User: The target is a KTSC domain-containing protein from Flavobacteriaceae, possibly just one domain of it: MEKYSNKRGNSPITYFQIENNRIIVQFKEGKSYTYSHLKAGRHHVEQMKTLARTGSGLCAYITQNVRFKYD

The starting antibody Fv is: VH: EVQLQQSGAELVKPGASVKLSCTASGFSISRYAMHWVKQRPEQGLEWIGRIFLFNGELKYDPKFQGKATITADTSSNAAYLQLSSLTSEDTAVYFCARLFDEFTYWGQGTLVTVSS VL: DIVLTQSPASLAVSLGQRATISCRASESLIMLGLNWLHWYQQKPGQPPKLLIYRASNLASGIPTRFSGSGSRTDFTLTINPVEADDVATYYCQQDATTYAAFGGGTKLEIK

The predicted pose of the binder on its target:
Amino acid sequence: MEKYSNKRGNSPITYFQIENNRIIVQFKEGKSYTYSHLKAGRHHVEQMKTLARTGSGLCAYITQNVRFKYD
Amino acid sequence: EVQLQQSGAELVKPGASVKLSCTASGFSISRYAMHWVKQRPEQGLEWIGRIFLFNGELKYDPKFQGKATITADTSSNAAYLQLSSLTSEDTAVYFCARLFDEFTYWGQGTLVTVSS
Amino acid sequence: DIVLTQSPASLAVSLGQRATISCRASESLIMLGLNWLHWYQQKPGQPPKLLIYRASNLASGIPTRFSGSGSRTDFTLTINPVEADDVATYYCQQDATTYAAFGGGTKLEIK
């Protein structure tokens, strides 16, 4: 897993892992959530990959668009 | 400015059905989950269910299964609550709400009175 | 389903004193690293009004004498100092799952 840059310093996200059809996101309590093309939709997963690499806005995106759409 | 405008009070007979509306302005109902909440006179808040058109999500509290039907229409930017087989237990104020953290907004409520 | 238990059911507090309202969840409300517990104020004939979102964040336009604290299963709304305008019923609400749930409410009165 790669470390999330957390450029704003206030995100609960710690690590992420990008795979072809999904992204795995780990939060500060140690729990990981998987967002797949199938469950969360391709558009959302691809946008989450971009935000993960950028290091800003990923948590807000998840809570607004795919809050319960993890595997 | 975000607003949720609900339809007017209803006086209905037992056994009938009623359909309540909640029209949104300042946002698209397709982008947020829309919730319905019941409050009987002098009682607490009971969550009925929600609809989230973006994800095709429709969820009900089990005790409202068969009683309540939630729908929404993007062309009118409105959510609807239909209540069937009305009894005196259905006499309440019904709220629609967008329940989303700091962006939470409530409609003014619609009184439904079930009377013979 | 997650059950929210509020205590007390009613509370009488003198003007200028502290009011403390408790909400306990049957399961942890932590999801995505956040506590999904919200507090509302409701006055007769009005819809609920958001006071606190995600356990401790003050909603826009709400006085700083309102505060929220707690985590996981145990949460507290504090009103300090209590003013006459605070006479209302207070509800906690969770959305940590696909079912939203409300606590039973706490009625605040001035004694």

Where is the site?

Reply: It spans the target's helical residues H43, H44 and C59 to N65, strand residues F27, Y33 and Y35, and loop residues P12, K28, E29 and R67 to Y70. Antibody residues are labelled VH or VL and numbered sequentially along each chain; unlabelled ones are the target's. All structures and outcomes here are computed, not measured.

User: What does the first trial, VH F54L with VL I30M and T97Y, do?

Reply: It is predicted to impair binding, so the start remains the current lead. In CDR-H2, VH F54 rests against H44, whereas leucine only grazes N65. Both VL positions stay peripheral. Losing the ring contact may be the cost, though the swaps are untested separately.

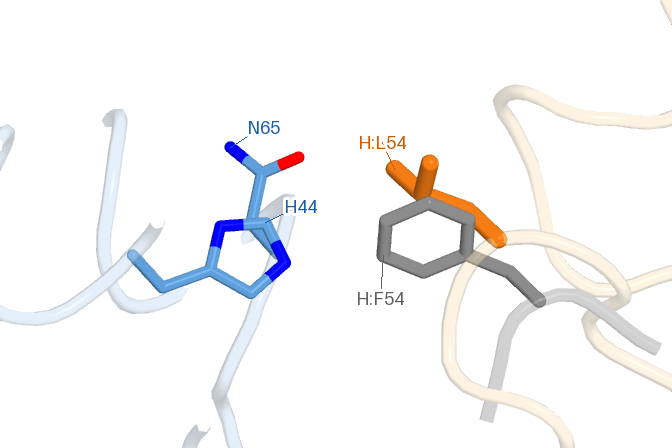
VH F54L near H44 and N65, with the old side chain gray, the new one orange and target residues blue. The close-ups each come from a single predicted structure, whose polar contacts are dashed; the discussion ignores those that don't recur across predictions.

User: And VL M31L, in CDR-L1?

Reply: Predicted binding is essentially unchanged, and the swap is not kept. Leucine retains methionine's contacts with R67 and F68 and adds Y33 and Y70, but VH F100 leaves R67, perhaps offsetting the gain.

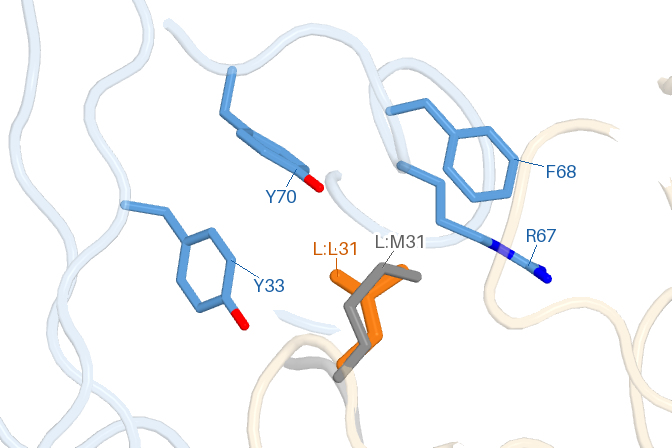
VL M31L with Y33, R67, F68 and Y70.

User: What about VH F52H, in CDR-H2?

Reply: It ranks about the same, so the current lead stays. Phenylalanine has no consistent target contact, and histidine merely brushes Q64.

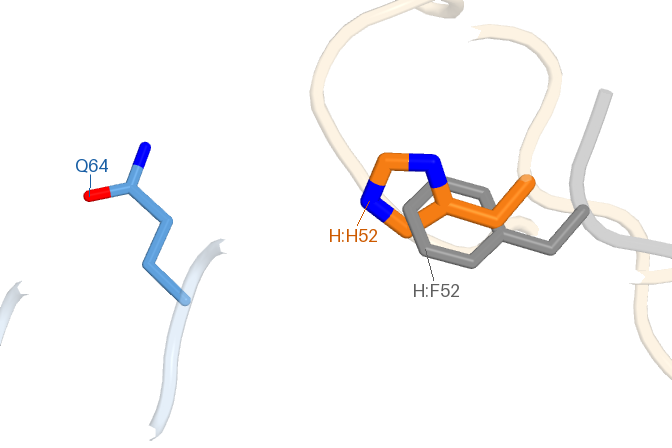
VH F52H beside Q64.

User: How do VH R31H and F100Y fare together?

Reply: They rank far worse, and the complex cannot be modelled reliably. Originally, VH R31 in CDR-H1 hydrogen-bonds to N65, and VH F100 in CDR-H3 lies against T63, Q64 and R67. Histidine's shorter reach or tyrosine's added hydroxyl could be responsible.

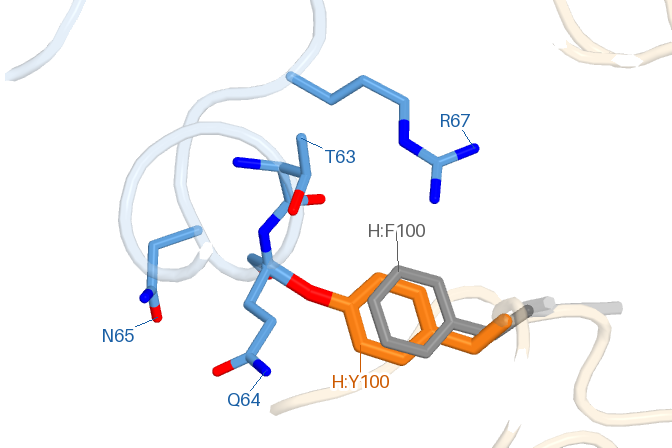
VH F100Y with T63, Q64, N65 and R67.

User: What happens with VL M31R and G33L?

Reply: Predicted affinity decreases sharply, with no trustworthy placement. Arginine would bring positive charge near R67, while leucine might crowd the spot where glycine's backbone hydrogen-bonds to E29.

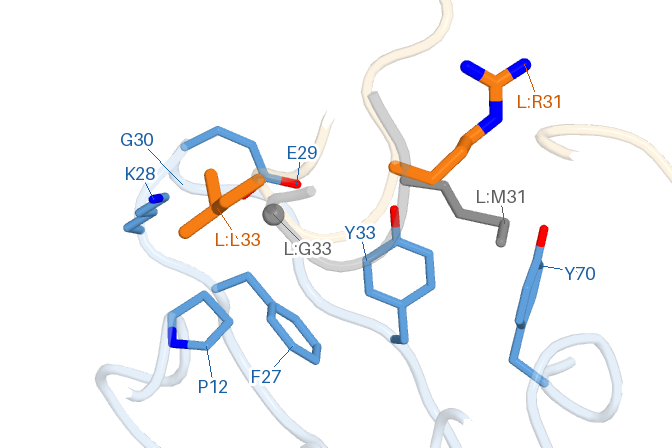
VL M31R and G33L laid onto the earlier pose, near F27, E29, Y33 and Y70.

User: And VH R31K and F100H with VL L32Y?

Reply: Predicted binding is weaker. In CDR-L1, tyrosine keeps leucine's neighbours F27, Y33 and I62 and hydrogen-bonds to Y35 and the R67 backbone, but loses the backbone bond to Y33. VH K31 drops the N65 bond, and VH H100 retains only Q64. The losses apparently outweigh the additions.

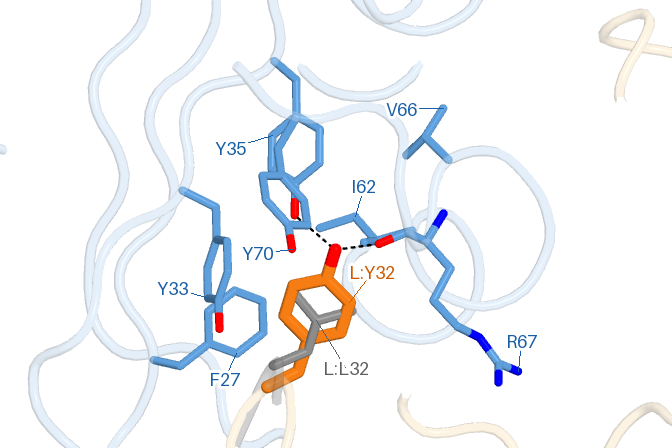
VL L32Y among F27, Y33, Y35, I62 and R67.

User: What about VH F52H and VL M31L together, plus VL T98P in CDR-L3?

Reply: This combination is predicted to improve binding and becomes the current lead. VH H52 now hydrogen-bonds to the Q64 backbone, and VH R31 and Y32 also engage Q64. VL L31 again reaches Y33 and Y70, while proline keeps threonine's contact with F68. The first two swaps are neutral alone, so the gain may come from proline stiffening its loop or from the swaps cooperating.

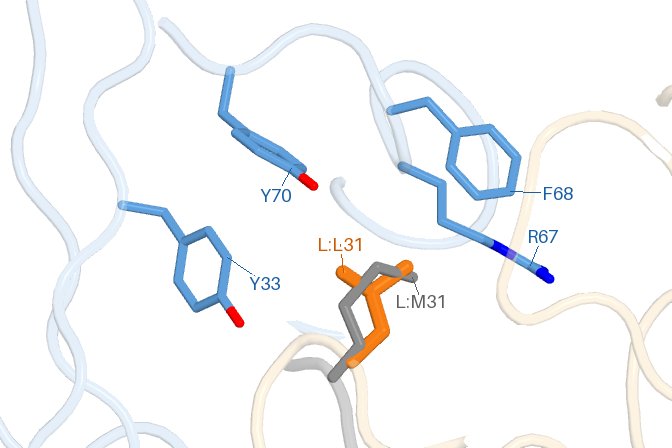
VL M31L with Y33, R67, F68 and Y70.

User: How does VL L32S with A96V do?

Reply: It ranks far worse, without a dependable model of the complex. Serine would give up leucine's hydrophobic contact with F27 and Y33, a plausible cause, although valine also adds bulk where alanine skims F68.

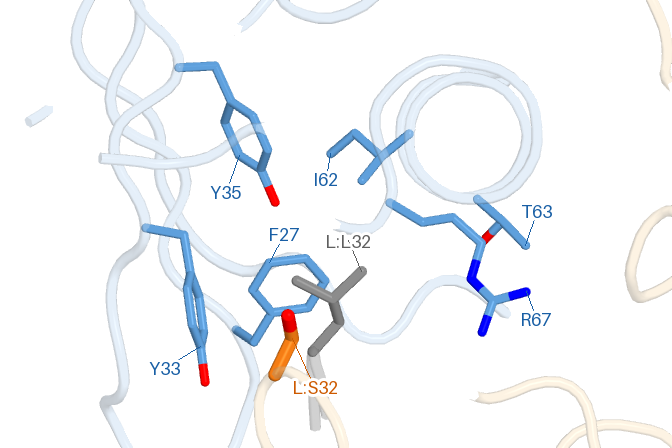
VL L32S near F27, Y33, Y35 and I62.

User: And VH F100T alone?

Reply: Predicted affinity holds roughly steady, and the swap is left behind. Phenylalanine lies against T63 and Q64, while threonine only grazes Q64, so the ring seems to contribute little in this design.

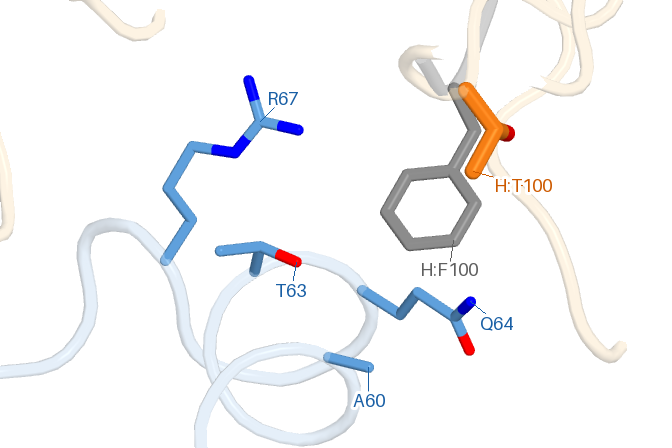
VH F100T with A60, T63, Q64 and R67.

User: What do VL G33D and T97M do?

Reply: They are predicted to impair binding. Aspartate fits against F27 and E29, which glycine only skims, and hydrogen-bonds to the E29 backbone. However, it puts a negative charge beside that glutamate, suggesting repulsion. Methionine, like threonine, hardly reaches F68.

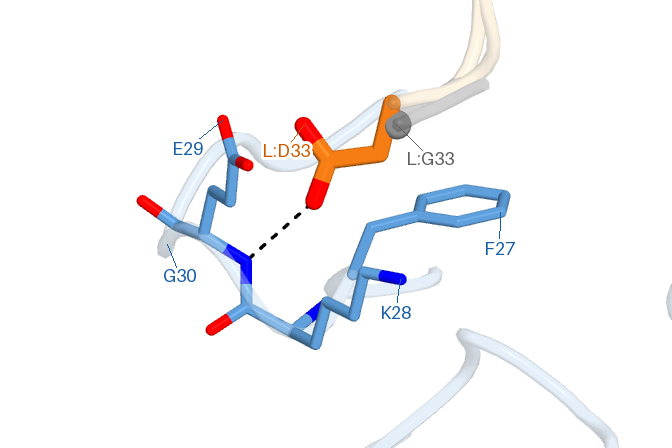
VL G33D beside F27, K28 and E29.

User: What about VL D95I and A96W, both in CDR-L3?

Reply: Predicted binding is much weaker, and the docking is uncertain. Isoleucine cannot form aspartate's salt bridge with R67, and tryptophan may be too large beside F68.

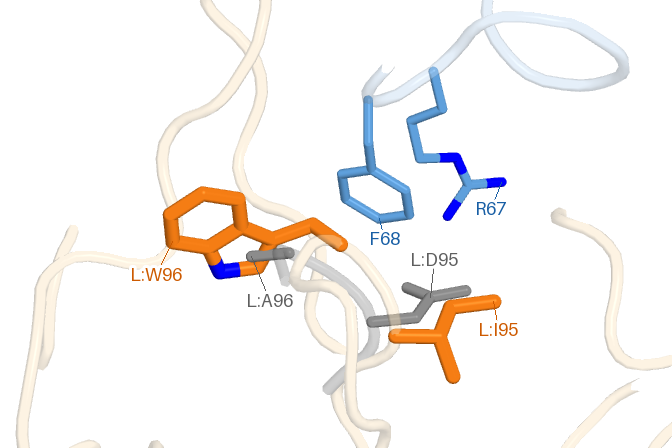
VL D95I and A96W laid onto the earlier pose, with R67 and F68.

User: And VH N55T with VL L32K?

Reply: This pair ranks far worse, with no reliable binding geometry. In CDR-H2, VH N55 hydrogen-bonds to H44, N65 and K69, which threonine could disturb. Lysine would push a charge into leucine's hydrophobic seat against F27 and Y33.

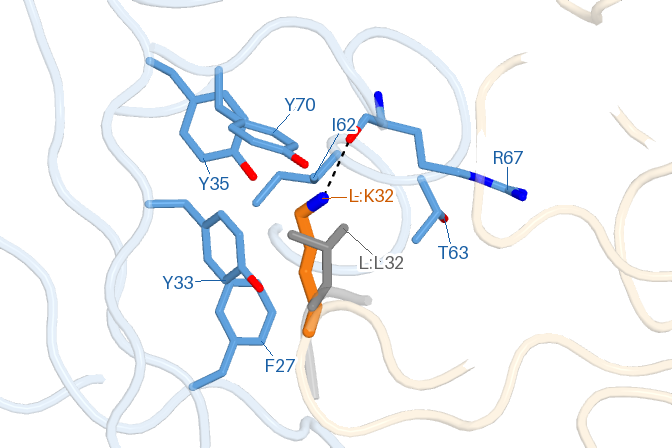
VL L32K near F27, Y33, I62 and R67.

User: What does the framework swap VL W36F do?

Reply: Predicted affinity increases, making this the current lead. Phenylalanine preserves tryptophan's contacts with T63 and R67, and VL L32 regains contact with I62, although VH Y32 leaves Q64 and VH N55 loses its H44 bond. The smaller ring may let CDR-L1 settle closer.

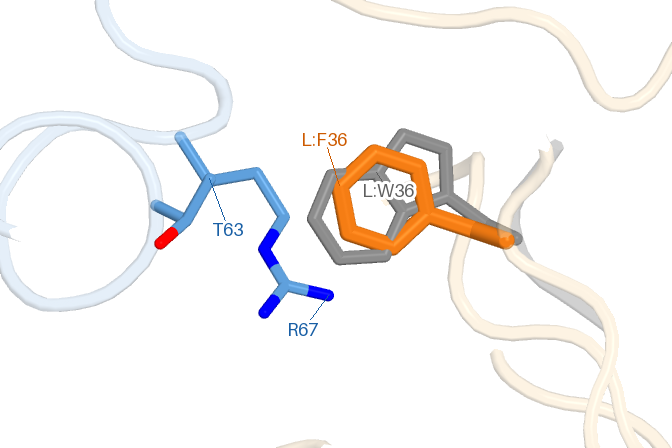
VL W36F with T63 and R67.

User: How about VH F54S with VL F36M and D95R?

Reply: That variant ranks far worse. Serine loses the ring's contacts with H43 and H44, and methionine scarcely meets T63 and R67. Arginine replaces the R67 salt bridge with a like-charge pairing, and a new bridge from VH D101 to R67 does not rescue the design. Any of these swaps could contribute.

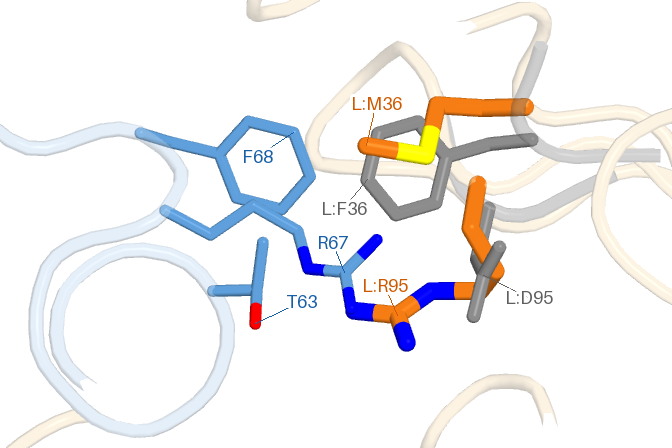
VL D95R and F36M with T63, R67 and F68.

User: And VH N55A with VL G33S?

Reply: Predicted binding is stronger, and both swaps enter the current lead. Alanine gives up the hydrogen bond to N65 but nestles against it and keeps the backbone bond to K69. Serine sits against F27 and K28, which glycine only brushes, and hydrogen-bonds to the K28 backbone without aspartate's charge. Neither swap is tested alone, so the credit cannot be assigned.

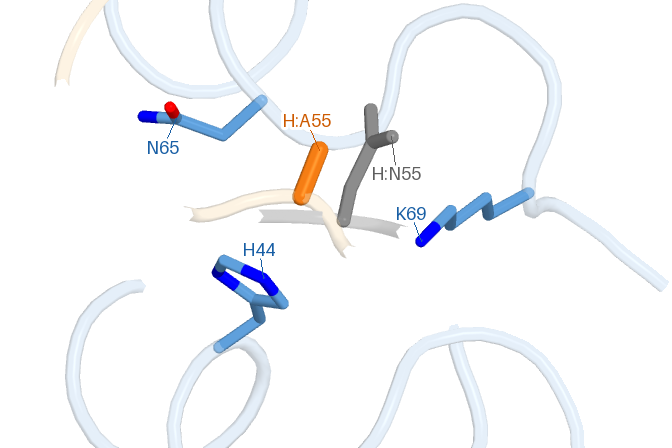
VH N55A with H44, N65 and K69.

User: What happens with VL L34P, in CDR-L1?

Reply: It is predicted to impair binding severely and is dropped. Leucine lies against P12, whereas proline makes no lasting contact. VL L31 also loses Y33, and VL S33 shifts from K28 toward P12, suggesting that proline distorts the loop.

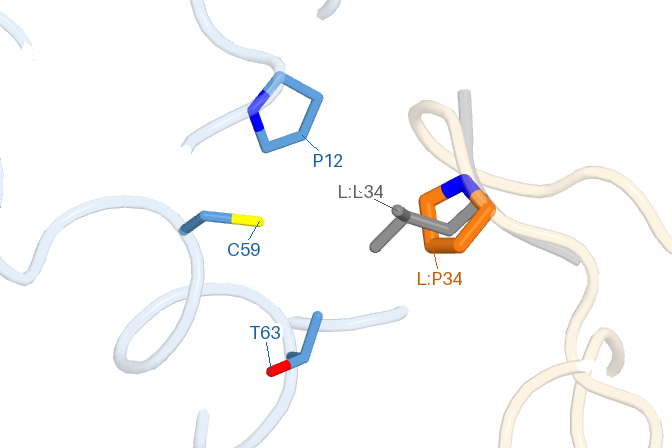
VL L34P near P12, C59 and T63.

User: Which design is best overall?

Reply: It carries VH F52H and N55A with VL M31L, G33S, W36F and T98P, and ranks far better than the start, with a confidently predicted interface: VH: EVQLQQSGAELVKPGASVKLSCTASGFSISRYAMHWVKQRPEQGLEWIGRIHLFAGELKYDPKFQGKATITADTSSNAAYLQLSSLTSEDTAVYFCARLFDEFTYWGQGTLVTVSS VL: DIVLTQSPASLAVSLGQRATISCRASESLILLSLNFLHWYQQKPGQPPKLLIYRASNLASGIPTRFSGSGSRTDFTLTINPVEADDVATYYCQQDATPYAAFGGGTKLEIK

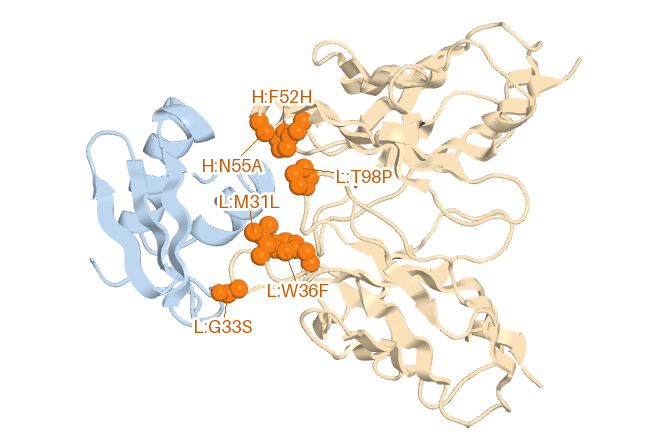
The final complex, with the target pale blue, the binder pale orange and changed side chains as orange spheres.

User: What does this target want from a binder?

Reply: The predictions favor a hydrophobic CDR-L1, with VL L31 against Y33, R67, F68 and Y70, VL L32 against F27, Y33 and I62, and VL L34 against P12. Beside K28 and E29, small, uncharged VL S33 fits. They favor an acid at VL 95 for R67, phenylalanine over tryptophan at VL 36, and VL P98 against F68. On VH, the best design sets an aromatic ring at 54 against H43 and H44, histidine at 52 against the Q64 backbone and alanine at 55 against N65, while position 100 tolerates threonine.

They disfavor proline at VL 34 and, less certainly because those swaps come in groups, like charges near R67 or E29, serine or lysine at VL 32, bulk at VL 33 or 96, and losing the ring at VH 54.